The target is a response regulator from an unclassified Flavobacterium, possibly a single domain of the protein.

Target sequence: MTQTQTNPRNIFLVDDDAEDRELFSEALSQVDESARLTEISSCFTLMETLDNPEIPKPDIIFLDMDMPKFSGLECLKKLKASNKIQNLKIVVLSTYSHPQYVDEAYKNGASCYYVKPSRFPKLKEVISDALQGNWKKRIKNKRNFVVNYSGS

Starting nanobody, numbered sequentially along the chain: QVQLQESGGGLVQAGGSLRLSCAASGRTFRLNTMGWFRQAPGKEREFVAAILLNSPYTNYADSVKGRFTISRDNAKNTVYLQMNSLKPEDTAVYYCAASRVVVFDGDFEYWGQGTQVTVSS

In silico complex, binder last:
Amino acid sequence: MTQTQTNPRNIFLVDDDAEDRELFSEALSQVDESARLTEISSCFTLMETLDNPEIPKPDIIFLDMDMPKFSGLECLKKLKASNKIQNLKIVVLSTYSHPQYVDEAYKNGASCYYVKPSRFPKLKEVISDALQGNWKKRIKNKRNFVVNYSGS
Amino acid sequence: QVQLQESGGGLVQAGGSLRLSCAASGRTFRLNTMGWFRQAPGKEREFVAAILLNSPYTNYADSVKGRFTISRDNAKNTVYLQMNSLKPEDTAVYYCAASRVVVFDGDFEYWGQGTQVTVSS
């Protein structure tokens, strides 16, 4: 399931909530034990990390849009304004799927938008789907941009 | 959680060297950053050095750059601080610190109890 040569192996998670990072880390370890996870608690630190040439660039960034102190949308806007977005694969996680929020994420260069599920097995499905690169096959238009596992 | 145990402190003459060790135990597989701080009597705790555990990045305070080297042995869950050309001003309690997130010189989540380094003139 998880040993594909085309999927990212160096993963950044940007989320300011320690419990969310713990759940993601546990889910990731069950989906792909070999993946390296770098946890980042703010967009500010993400930008510093990406600007540092001694730190390997990620294969994929999971960006939590539910960060109350610094919105993930503002983070996407900063990445786009700095011309970093074109070289990054950014997968958004959010409990919200309001069309306006989704449209802004799409406009600002997110690769895929996953609606964050409430159940742990579904979180594993989200991570597995993202690591397999299935969003690359779907991100040709807005219809395929949003993936929602909460209903299944 | 994570427990940090420093060792290697002691008394040394000015110009000498010491090597501090910090062994991490517990849920160490999630650590991204480890580092060293120090606190001299009557002063605030200050950053000394940090190392990312999954990249070659290291960071040093200006006051120790060129004299101190931080390194790691991930198999032993241990980081080291090689302190060369020691000065009386380096006298302090040295604390190991660790974090599950990337931290360059800011707040760390876990702290050791400290080890005394005394540099005599």
């Amino acid at each position: 399931m998880t040993q594909t040569q085309t999927n990212p192996r160096n993963i950044f998670l940007v989320d300011d909530d320690a419990e969310d990072r713990e759940l993601f880390s546990e889910a990731l370890s069950q989906v792909d034990e070999s993946a390296r996870l770098t946890e980042i608690s703010s967009c500010f630190t993400l930008m510093e990390t990406l600007d540092n040439p001694e730190i390997p660039k990620p294969d994929i960034i999971f960006l939590d849009m539910d960060m109350p102190k610094f919105s993930g949308l503002e983070c996407l806007k900063k990445l786009k304004a700095s011309n970093k977005i074109q070289n990054l694969k950014i997968v958004v996680l959010s409990t919200y799927s309001h069309p306006q929020y989704v449209d802004e994420a799409y406009k600002n260069g997110a690769s895929c938008y996953y609606v964050k599920p409430s159940r742990f097995p579904k979180l594993k499905e989200v991570i597995s789907d993202a690591l397999q690169g299935n969003w690359k096959k779907r991100i040709k238009n807005k219809r395929n941009f949003v993936v929602n596992y909460s209903g299944s | 959680q994570v427990q940090l145990q420093e060792s290697g402190g002691g008394l040394v003459q000015a110009g000498g060297s010491l090597r501090l060790s910090c062994a991490a135990s517990g849920r160490t597989f999630r650590l991204n950053t480890m580092g060293w701080f120090r606190q001299a009597p009557g002063k605030e705790r200050e950053f000394v050095a940090a190392i990312l555990l999954n990249s070659p990045y290291t960071n040093y305070a200006d006051s120790v750059k060129g004299r101190f080297t931080i390194s790691r042995d991930n198999a032993k869950n241990t980081v080291y601080l090689q302190m060369n050309s020691l000065k009386p001003e380096d006298t302090a309690v040295y604390y190991c610190a660790a974090s599950r997130v990337v931290v360059f010189d800011g707040d760390f989540e876990y702290w050791g109890q400290g080890t005394q380094v005394t540099v005599s003139s």

All structures and binding outcomes described here are computed predictions, and none has been measured.

Would the nanobody bind more weakly or more strongly with Leu52 changed to Phe?

Prediction: More strongly, most likely. In CDR2, both side chains rest against Ile55 in a target loop, and the larger aromatic ring may cover that hydrophobic residue better. The gain comes even though binder Arg30 loses its packing on target Glu22 and its salt bridge to target Glu39. This mutant becomes the parent sequence, on which further mutations are made.

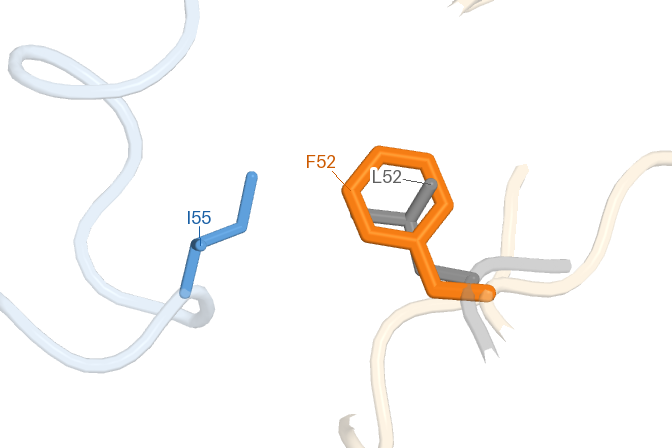
Leu52 to Phe beside target Ile55, with the old side chain gray, the new one orange and target residues blue. Only one of the repeated predictions is pictured each time, with dashes for its possible hydrogen bonds; the text goes by what most predictions agree on, which may be fewer bonds.

Are Arg30 to Lys and Phe52 to Arg, taken together, positive, negative or null for affinity?

Prediction: Strongly negative, most likely. In the parent, Arg30 of CDR1 hydrogen-bonds to target Ser25 and Phe52 lies against target Ile55. The mutant cannot be placed on the target with confidence. A charge may be a poor partner for isoleucine, and lysine has less reach than arginine, but either mutation could be responsible. Neither is kept.

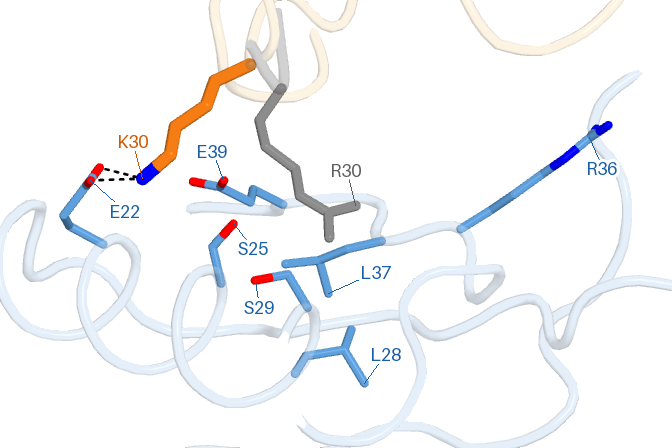
Arg30 to Lys, with nearby target residues including Glu22, Ser25 and Glu39.

Might Thr58 to Pro be expected to weaken binding?

Prediction: Yes, much poorer binding is expected. Thr58 only grazes target Glu54, and proline makes no lasting contact, but the neighboring CDR2 residues shift. Binder Tyr57 stops packing on target Asn52 and Ile55, and binder Ser55 leaves target Pro56. New hydrogen bonds, from binder Asn54 to target Leu37 and Thr38 and from Ser55 to target Glu54, do not compensate. Proline's constrained backbone probably distorts the loop, and the parent is retained.

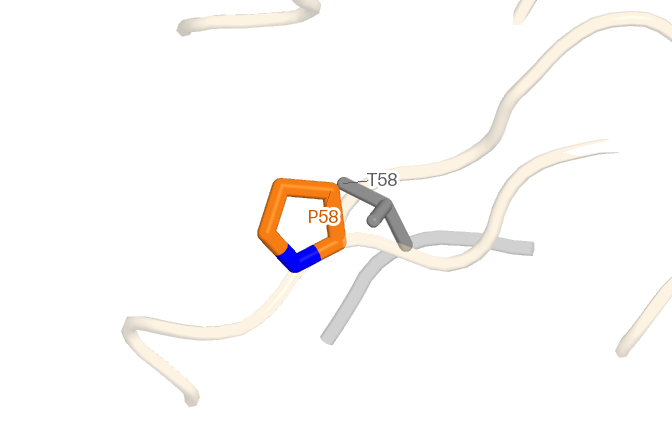
Thr58 to Pro, with no target residue close enough to be drawn.

Would a mutant with Asn32 to Ala and Val102 to Ile bind more weakly or more strongly than the parent?

Prediction: More weakly, most likely. In CDR1, alanine gives up the faint contact of Asn32 with target Thr38. In CDR3, isoleucine preserves valine's backbone hydrogen bond to target Glu39 and its packing on Ile40 and Thr45, and also reaches Thr38. Binder Arg30 regains its contact with target Glu22. These contacts do not explain the decline, and the pair is dropped.

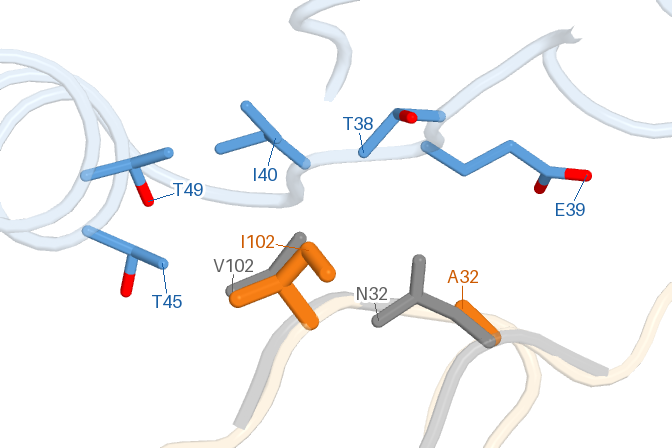
Val102 to Ile and Asn32 to Ala, near target Thr38, Glu39, Ile40 and Thr45.

How do Ser55 to Met and Val101 to Tyr rate for affinity: positive, negative or null?

Prediction: Negative, most likely. Binder residue 55, in CDR2, trades target Pro56 for Ile55. In CDR3, Val101 packs on target Arg21 and Glu39, whereas tyrosine meets Glu39 and Ser41. Binder Tyr57 gains a hydrogen bond to target Asn52. The bulkier side chains may fit less well, though their effects cannot be separated. The parent stays.

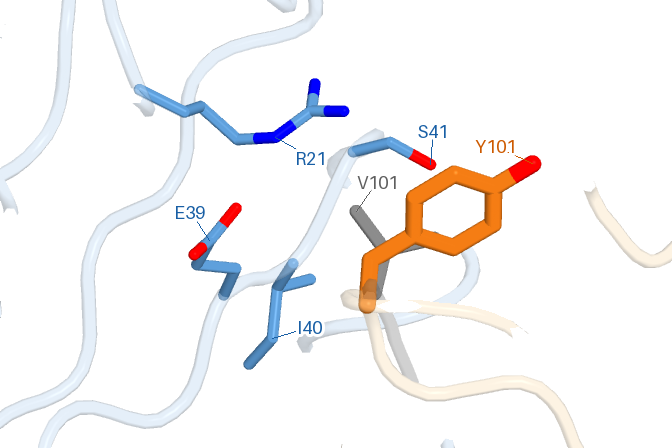
Val101 to Tyr beside target Arg21, Glu39, Ile40 and Ser41.

Should poorer binding be expected from Phe29 to Ser combined with Asn32 to Gln?

Prediction: No; this mutant should bind better. Residue 29 of CDR1 has no stable target contact in either form. Glutamine, one carbon longer than Asn32, hydrogen-bonds to the backbone of target Leu37 and Glu39 and packs on Thr38 and Glu39, so the extra reach seems to suit this strand. Binder Arg30 recovers its packing on target Glu22 and its salt bridge to Glu39, though it now lies near the like-charged target Arg21, and binder Arg100 loses a salt bridge to Glu22. Neither mutation is tested alone, and both enter the parent sequence.

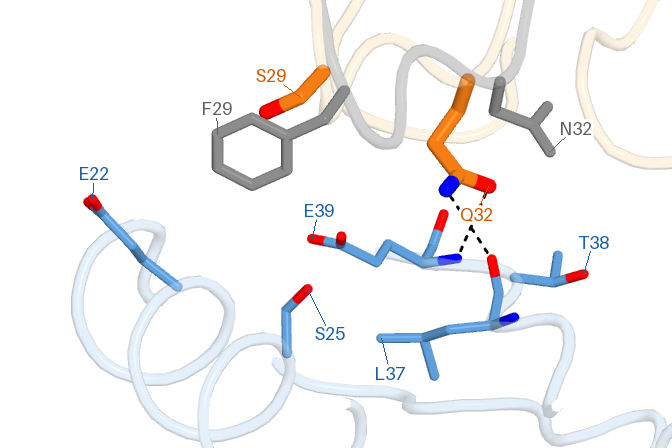
Asn32 to Gln and Phe29 to Ser, with target residues including Leu37, Thr38 and Glu39.

Would Gln32 to Glu with Val102 to Leu make binding weaker or stronger?

Prediction: Far weaker, most likely. Glutamate loses both hydrogen bonds to the target backbone and only skims the strand. It lacks glutamine's amide donor and brings negative charge near target Glu39, a plausible cause of the loss. Leucine may contribute too: it keeps the backbone bond to Glu39 and the contact with target Ile40, but exchanges Thr45 for Thr38 and Thr49. Both mutations are discarded.

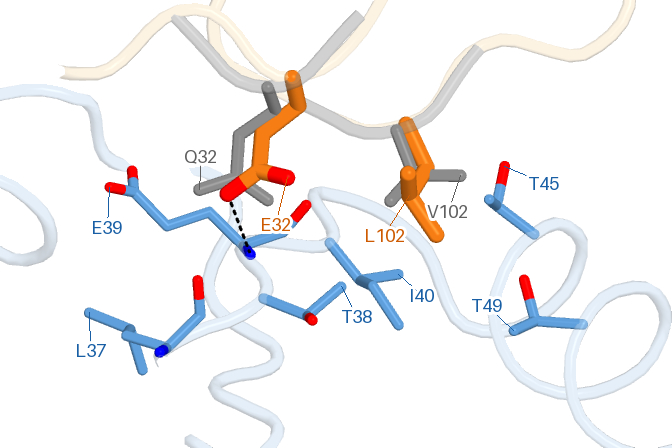
Val102 to Leu and Gln32 to Glu, with target Leu37 through Ile40, Thr45 and Thr49.

Is Asp105 to Ala positive, negative or null for affinity?

Prediction: Null, most likely. Neither side chain at this CDR3 position makes a sustained contact with the target, which may be why removing the charge matters so little. The parent keeps Asp105.

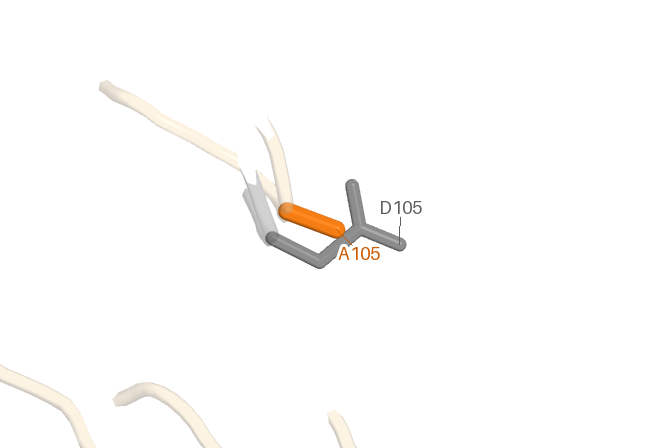
Asp105 to Ala, with no target residue near enough to show.

Might Arg30 to Lys together with Tyr57 to Ile bind more poorly?

Prediction: Yes, and by a wide margin. Lysine hydrogen-bonds to target Ser25 in place of arginine's contacts with Glu22 and Glu39. Isoleucine still packs on target Glu54 and Ile55 but loses tyrosine's hydrogen bond and packing with Asn52. Binder Gln32 also slips off target Thr38, binder Pro56 parts from target Pro56, and binder Asp105 approaches the like-charged target Glu48. Both CDR1 and CDR2 appear to loosen, so the parent stands.

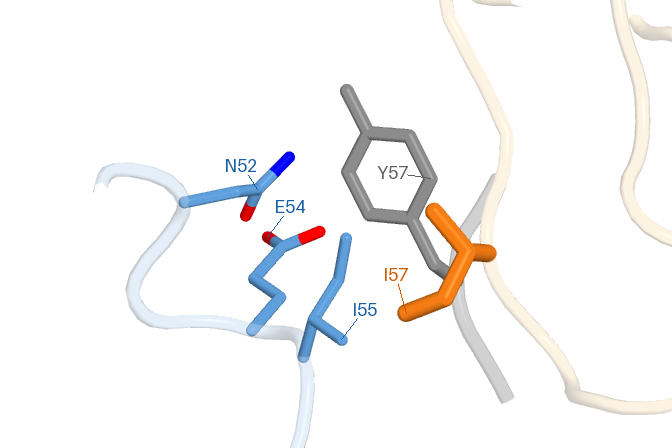
Tyr57 to Ile beside target Asn52, Glu54 and Ile55.

Would the Val102 to Ser mutant bind more weakly than the parent, or more strongly?

Prediction: Far more weakly, most likely. No reliable binding pose emerges. Valine packs on target Ile40 and Thr45 while its backbone pairs with Glu39. Serine could in principle make the same backbone bond, so the likely problem is that a small polar side chain cannot supply the packing that supports it. Valine remains.

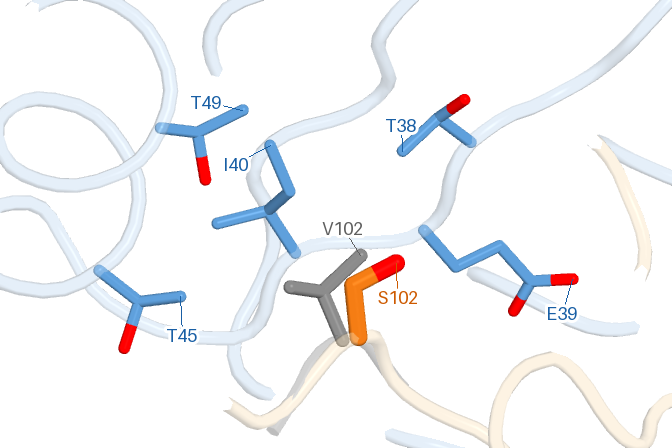
Val102 to Ser, overlaid on the parent's pose near target Glu39, Ile40 and Thr45.

For affinity, does Tyr57 to Leu with Phe104 to Gln count as positive, negative or null?

Prediction: Strongly negative, most likely. In the parent, Tyr57 holds target Asn52, Glu54 and Ile55, while Phe104 of CDR3 covers Thr45, Glu48 and Thr49 on a target helix, plus Ile55. With both rings gone, the mutant's placement is uncertain. Losing two broad packing surfaces may be the reason, and the pair is not kept.

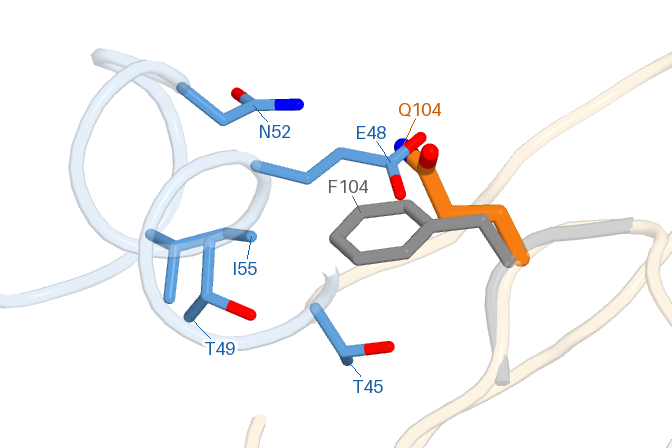
Phe104 to Gln, overlaid on the parent's pose with target Thr45, Glu48, Thr49, Asn52 and Ile55.

Is Tyr57 to Ile on its own likely to bind more poorly?

Prediction: Yes, poorer binding is expected. Isoleucine again touches target Glu54 and Ile55 but misses Asn52, and the contact between binder Pro56 and target Pro56 disappears. Tyrosine's length and hydrogen bonding both seem useful, so it stays. The decline is smaller than when Arg30 to Lys accompanies this mutation, suggesting that lysine carries a cost of its own.

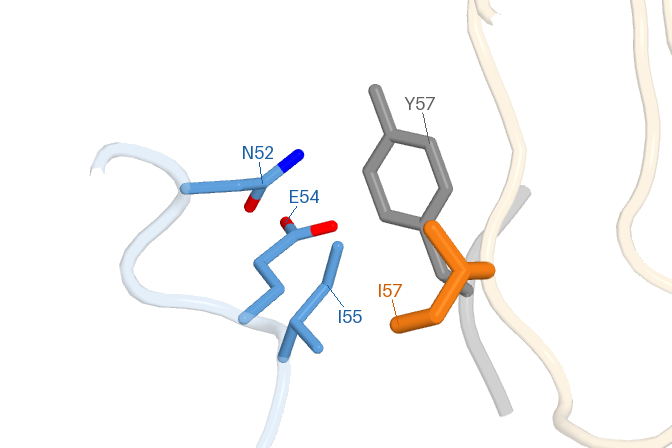
Tyr57 to Ile as a single mutation, with target Asn52, Glu54 and Ile55.

Would Phe104 to Arg give weaker or stronger binding?

Prediction: Much weaker, most likely. Arginine forms a salt bridge with target Glu48 but forfeits the ring's packing on Thr45, Glu48, Thr49 and Ile55. An ion pair apparently cannot replace that hydrophobic cover, even on an acidic target. The parent is unchanged.

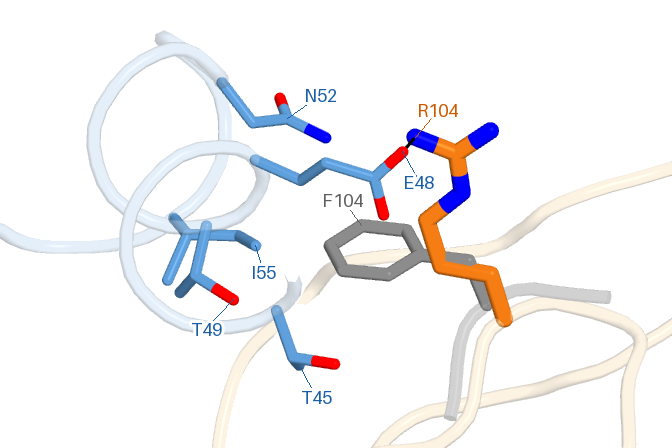
Phe104 to Arg among target Thr45, Glu48, Thr49, Asn52 and Ile55.

Is the combination of Tyr57 to Phe and Phe104 to Ala positive, negative or null for affinity?

Prediction: Strongly negative, most likely, with no dependable pose. Residue 57 keeps a ring but lacks the hydroxyl available for bonding to target Asn52, while alanine removes most of the side chain that covers the target helix. Because they change together, the value of the hydroxyl alone remains unknown. Neither is adopted.

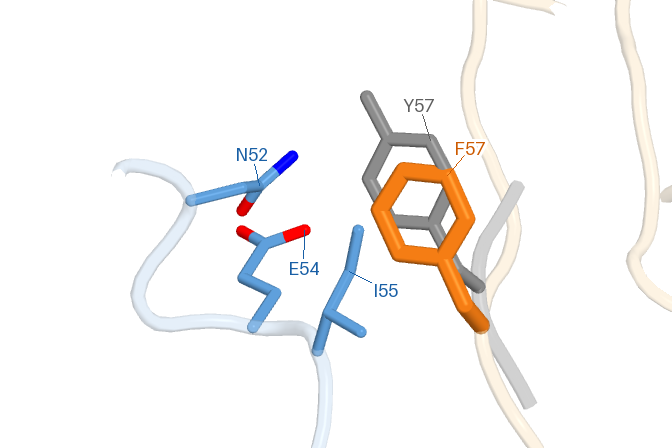
Tyr57 to Phe next to target Asn52, Glu54 and Ile55.

Might binding suffer with Tyr57 to Asn and Phe104 to His?

Prediction: Yes, it is expected to suffer badly. Asparagine retains only the contact with target Ile55. Histidine packs on target Glu48 and Thr49 and hydrogen-bonds to Thr49, but loses Thr45 and Ile55. As in the Lys30 and Ile57 mutant, binder Gln32 and Pro56 shed packing and binder Asp105 nears target Glu48. Smaller, more polar side chains seem to cover this surface poorly, and the parent is kept.

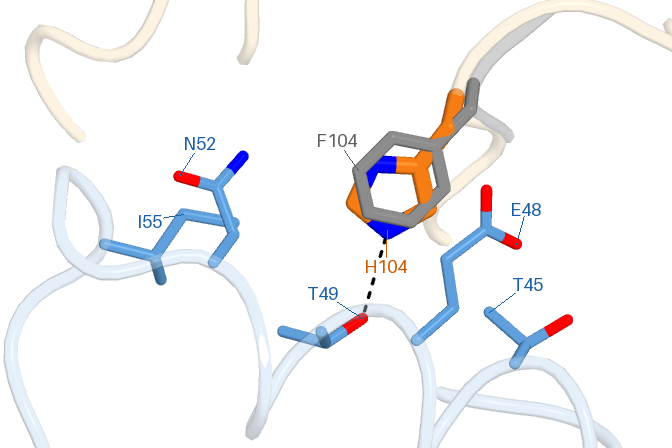
Phe104 to His, with target residues including Thr45, Glu48, Thr49 and Ile55.

Would Arg100 to Lys plus Phe104 to Leu bind more weakly or more strongly?

Prediction: More weakly, most likely. Arg100 of CDR3 only brushes target Ala18 and Glu39, and lysine brushes just Glu39. Leucine keeps target Glu48, Thr49 and Ile55 but misses Thr45, and binder Asp105 again nears Glu48. Retained hydrophobic packing may explain why the loss is milder than in the other Phe104 mutants, although their accompanying mutations differ. The pair is set aside.

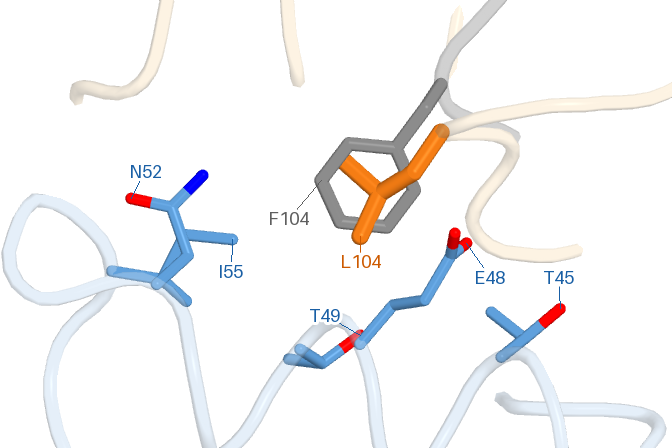
Phe104 to Leu, shown with target Thr45, Glu48, Thr49, Asn52 and Ile55.

Does Thr58 to Gly rate as positive, negative or null for affinity?

Prediction: Null, most likely. Only a marginal contact with target Glu54 is lost. The side chain thus seems dispensable, which supports a backbone explanation for the effect of proline here. The parent keeps threonine.

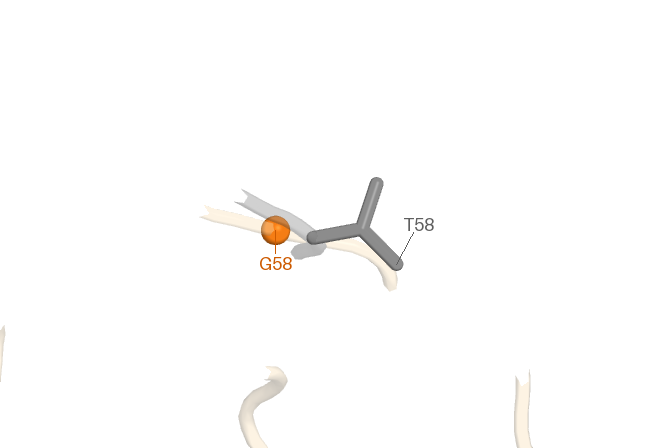
Thr58 to Gly, with no target residue within drawing range.

Might Pro56 to Asp with Thr58 to Arg be expected to bind more poorly?

Prediction: No; it should bind better. Binder Pro56 gives up its packing on target Pro56, Thr58 loses its slight touch on target Glu54, and neither replacement makes a persistent contact. The contacts therefore leave the gain unexplained, although a change in CDR2 shape is possible. Both mutations are carried forward.

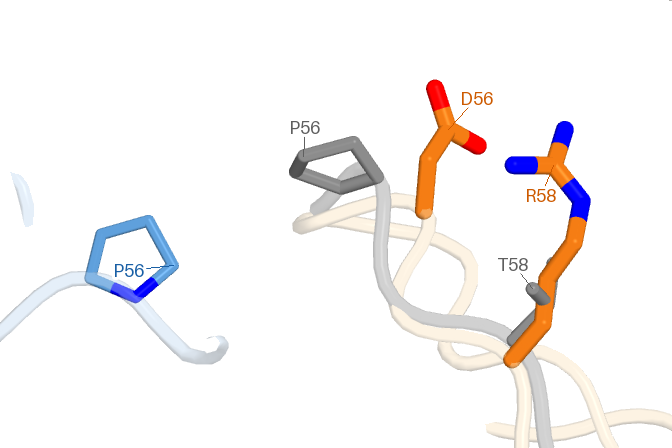
Pro56 to Asp and Thr58 to Arg in the binder, with target Pro56.

This last mutant is the best design overall, with a confidently modelled interface and far better predicted binding than the starting nanobody. It carries Phe29 to Ser, Asn32 to Gln, Leu52 to Phe, Pro56 to Asp and Thr58 to Arg.

Final sequence: QVQLQESGGGLVQAGGSLRLSCAASGRTSRLQTMGWFRQAPGKEREFVAAIFLNSDYRNYADSVKGRFTISRDNAKNTVYLQMNSLKPEDTAVYYCAASRVVVFDGDFEYWGQGTQVTVSS

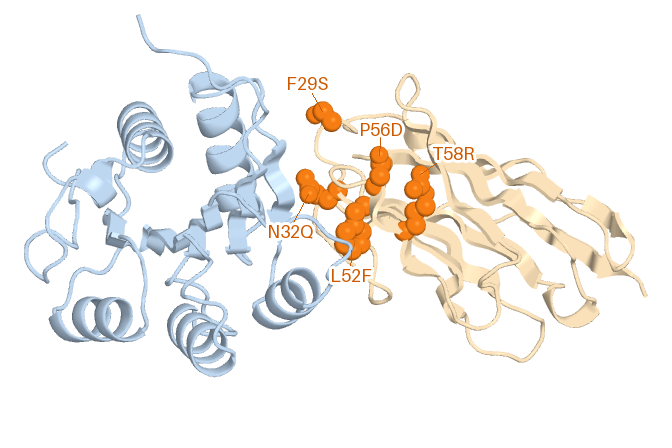
The final complex, with the target pale blue, the binder pale orange and side chains that differ from the start as orange spheres.

What does this target want from a binder?

The predictions favor aromatic side chains around target Ile55: Phe52 against it, Tyr57 reaching on to target Asn52, and Phe104 spanning to target Thr45, Glu48 and Thr49. Along the target strand, they favor a compact hydrophobic Val102, backbone-paired with Glu39, and a neutral Gln32 long enough to hydrogen-bond to the backbone. Binder Val101 and Asn54 add contacts beside these, while Arg27 and Arg30 form salt bridges with target Glu22 and Glu39, respectively.

Single mutants argue against serine at binder position 102, arginine at 104, isoleucine at 57 and proline at 58. Paired mutants suggest, less firmly, avoiding glutamate at 32, lysine at 30, arginine at 52, larger residues at 55, 101 and 102, and smaller ones at 104. Binder position 105 tolerates alanine, and position 58 appears to accept very different side chains provided the backbone is not constrained.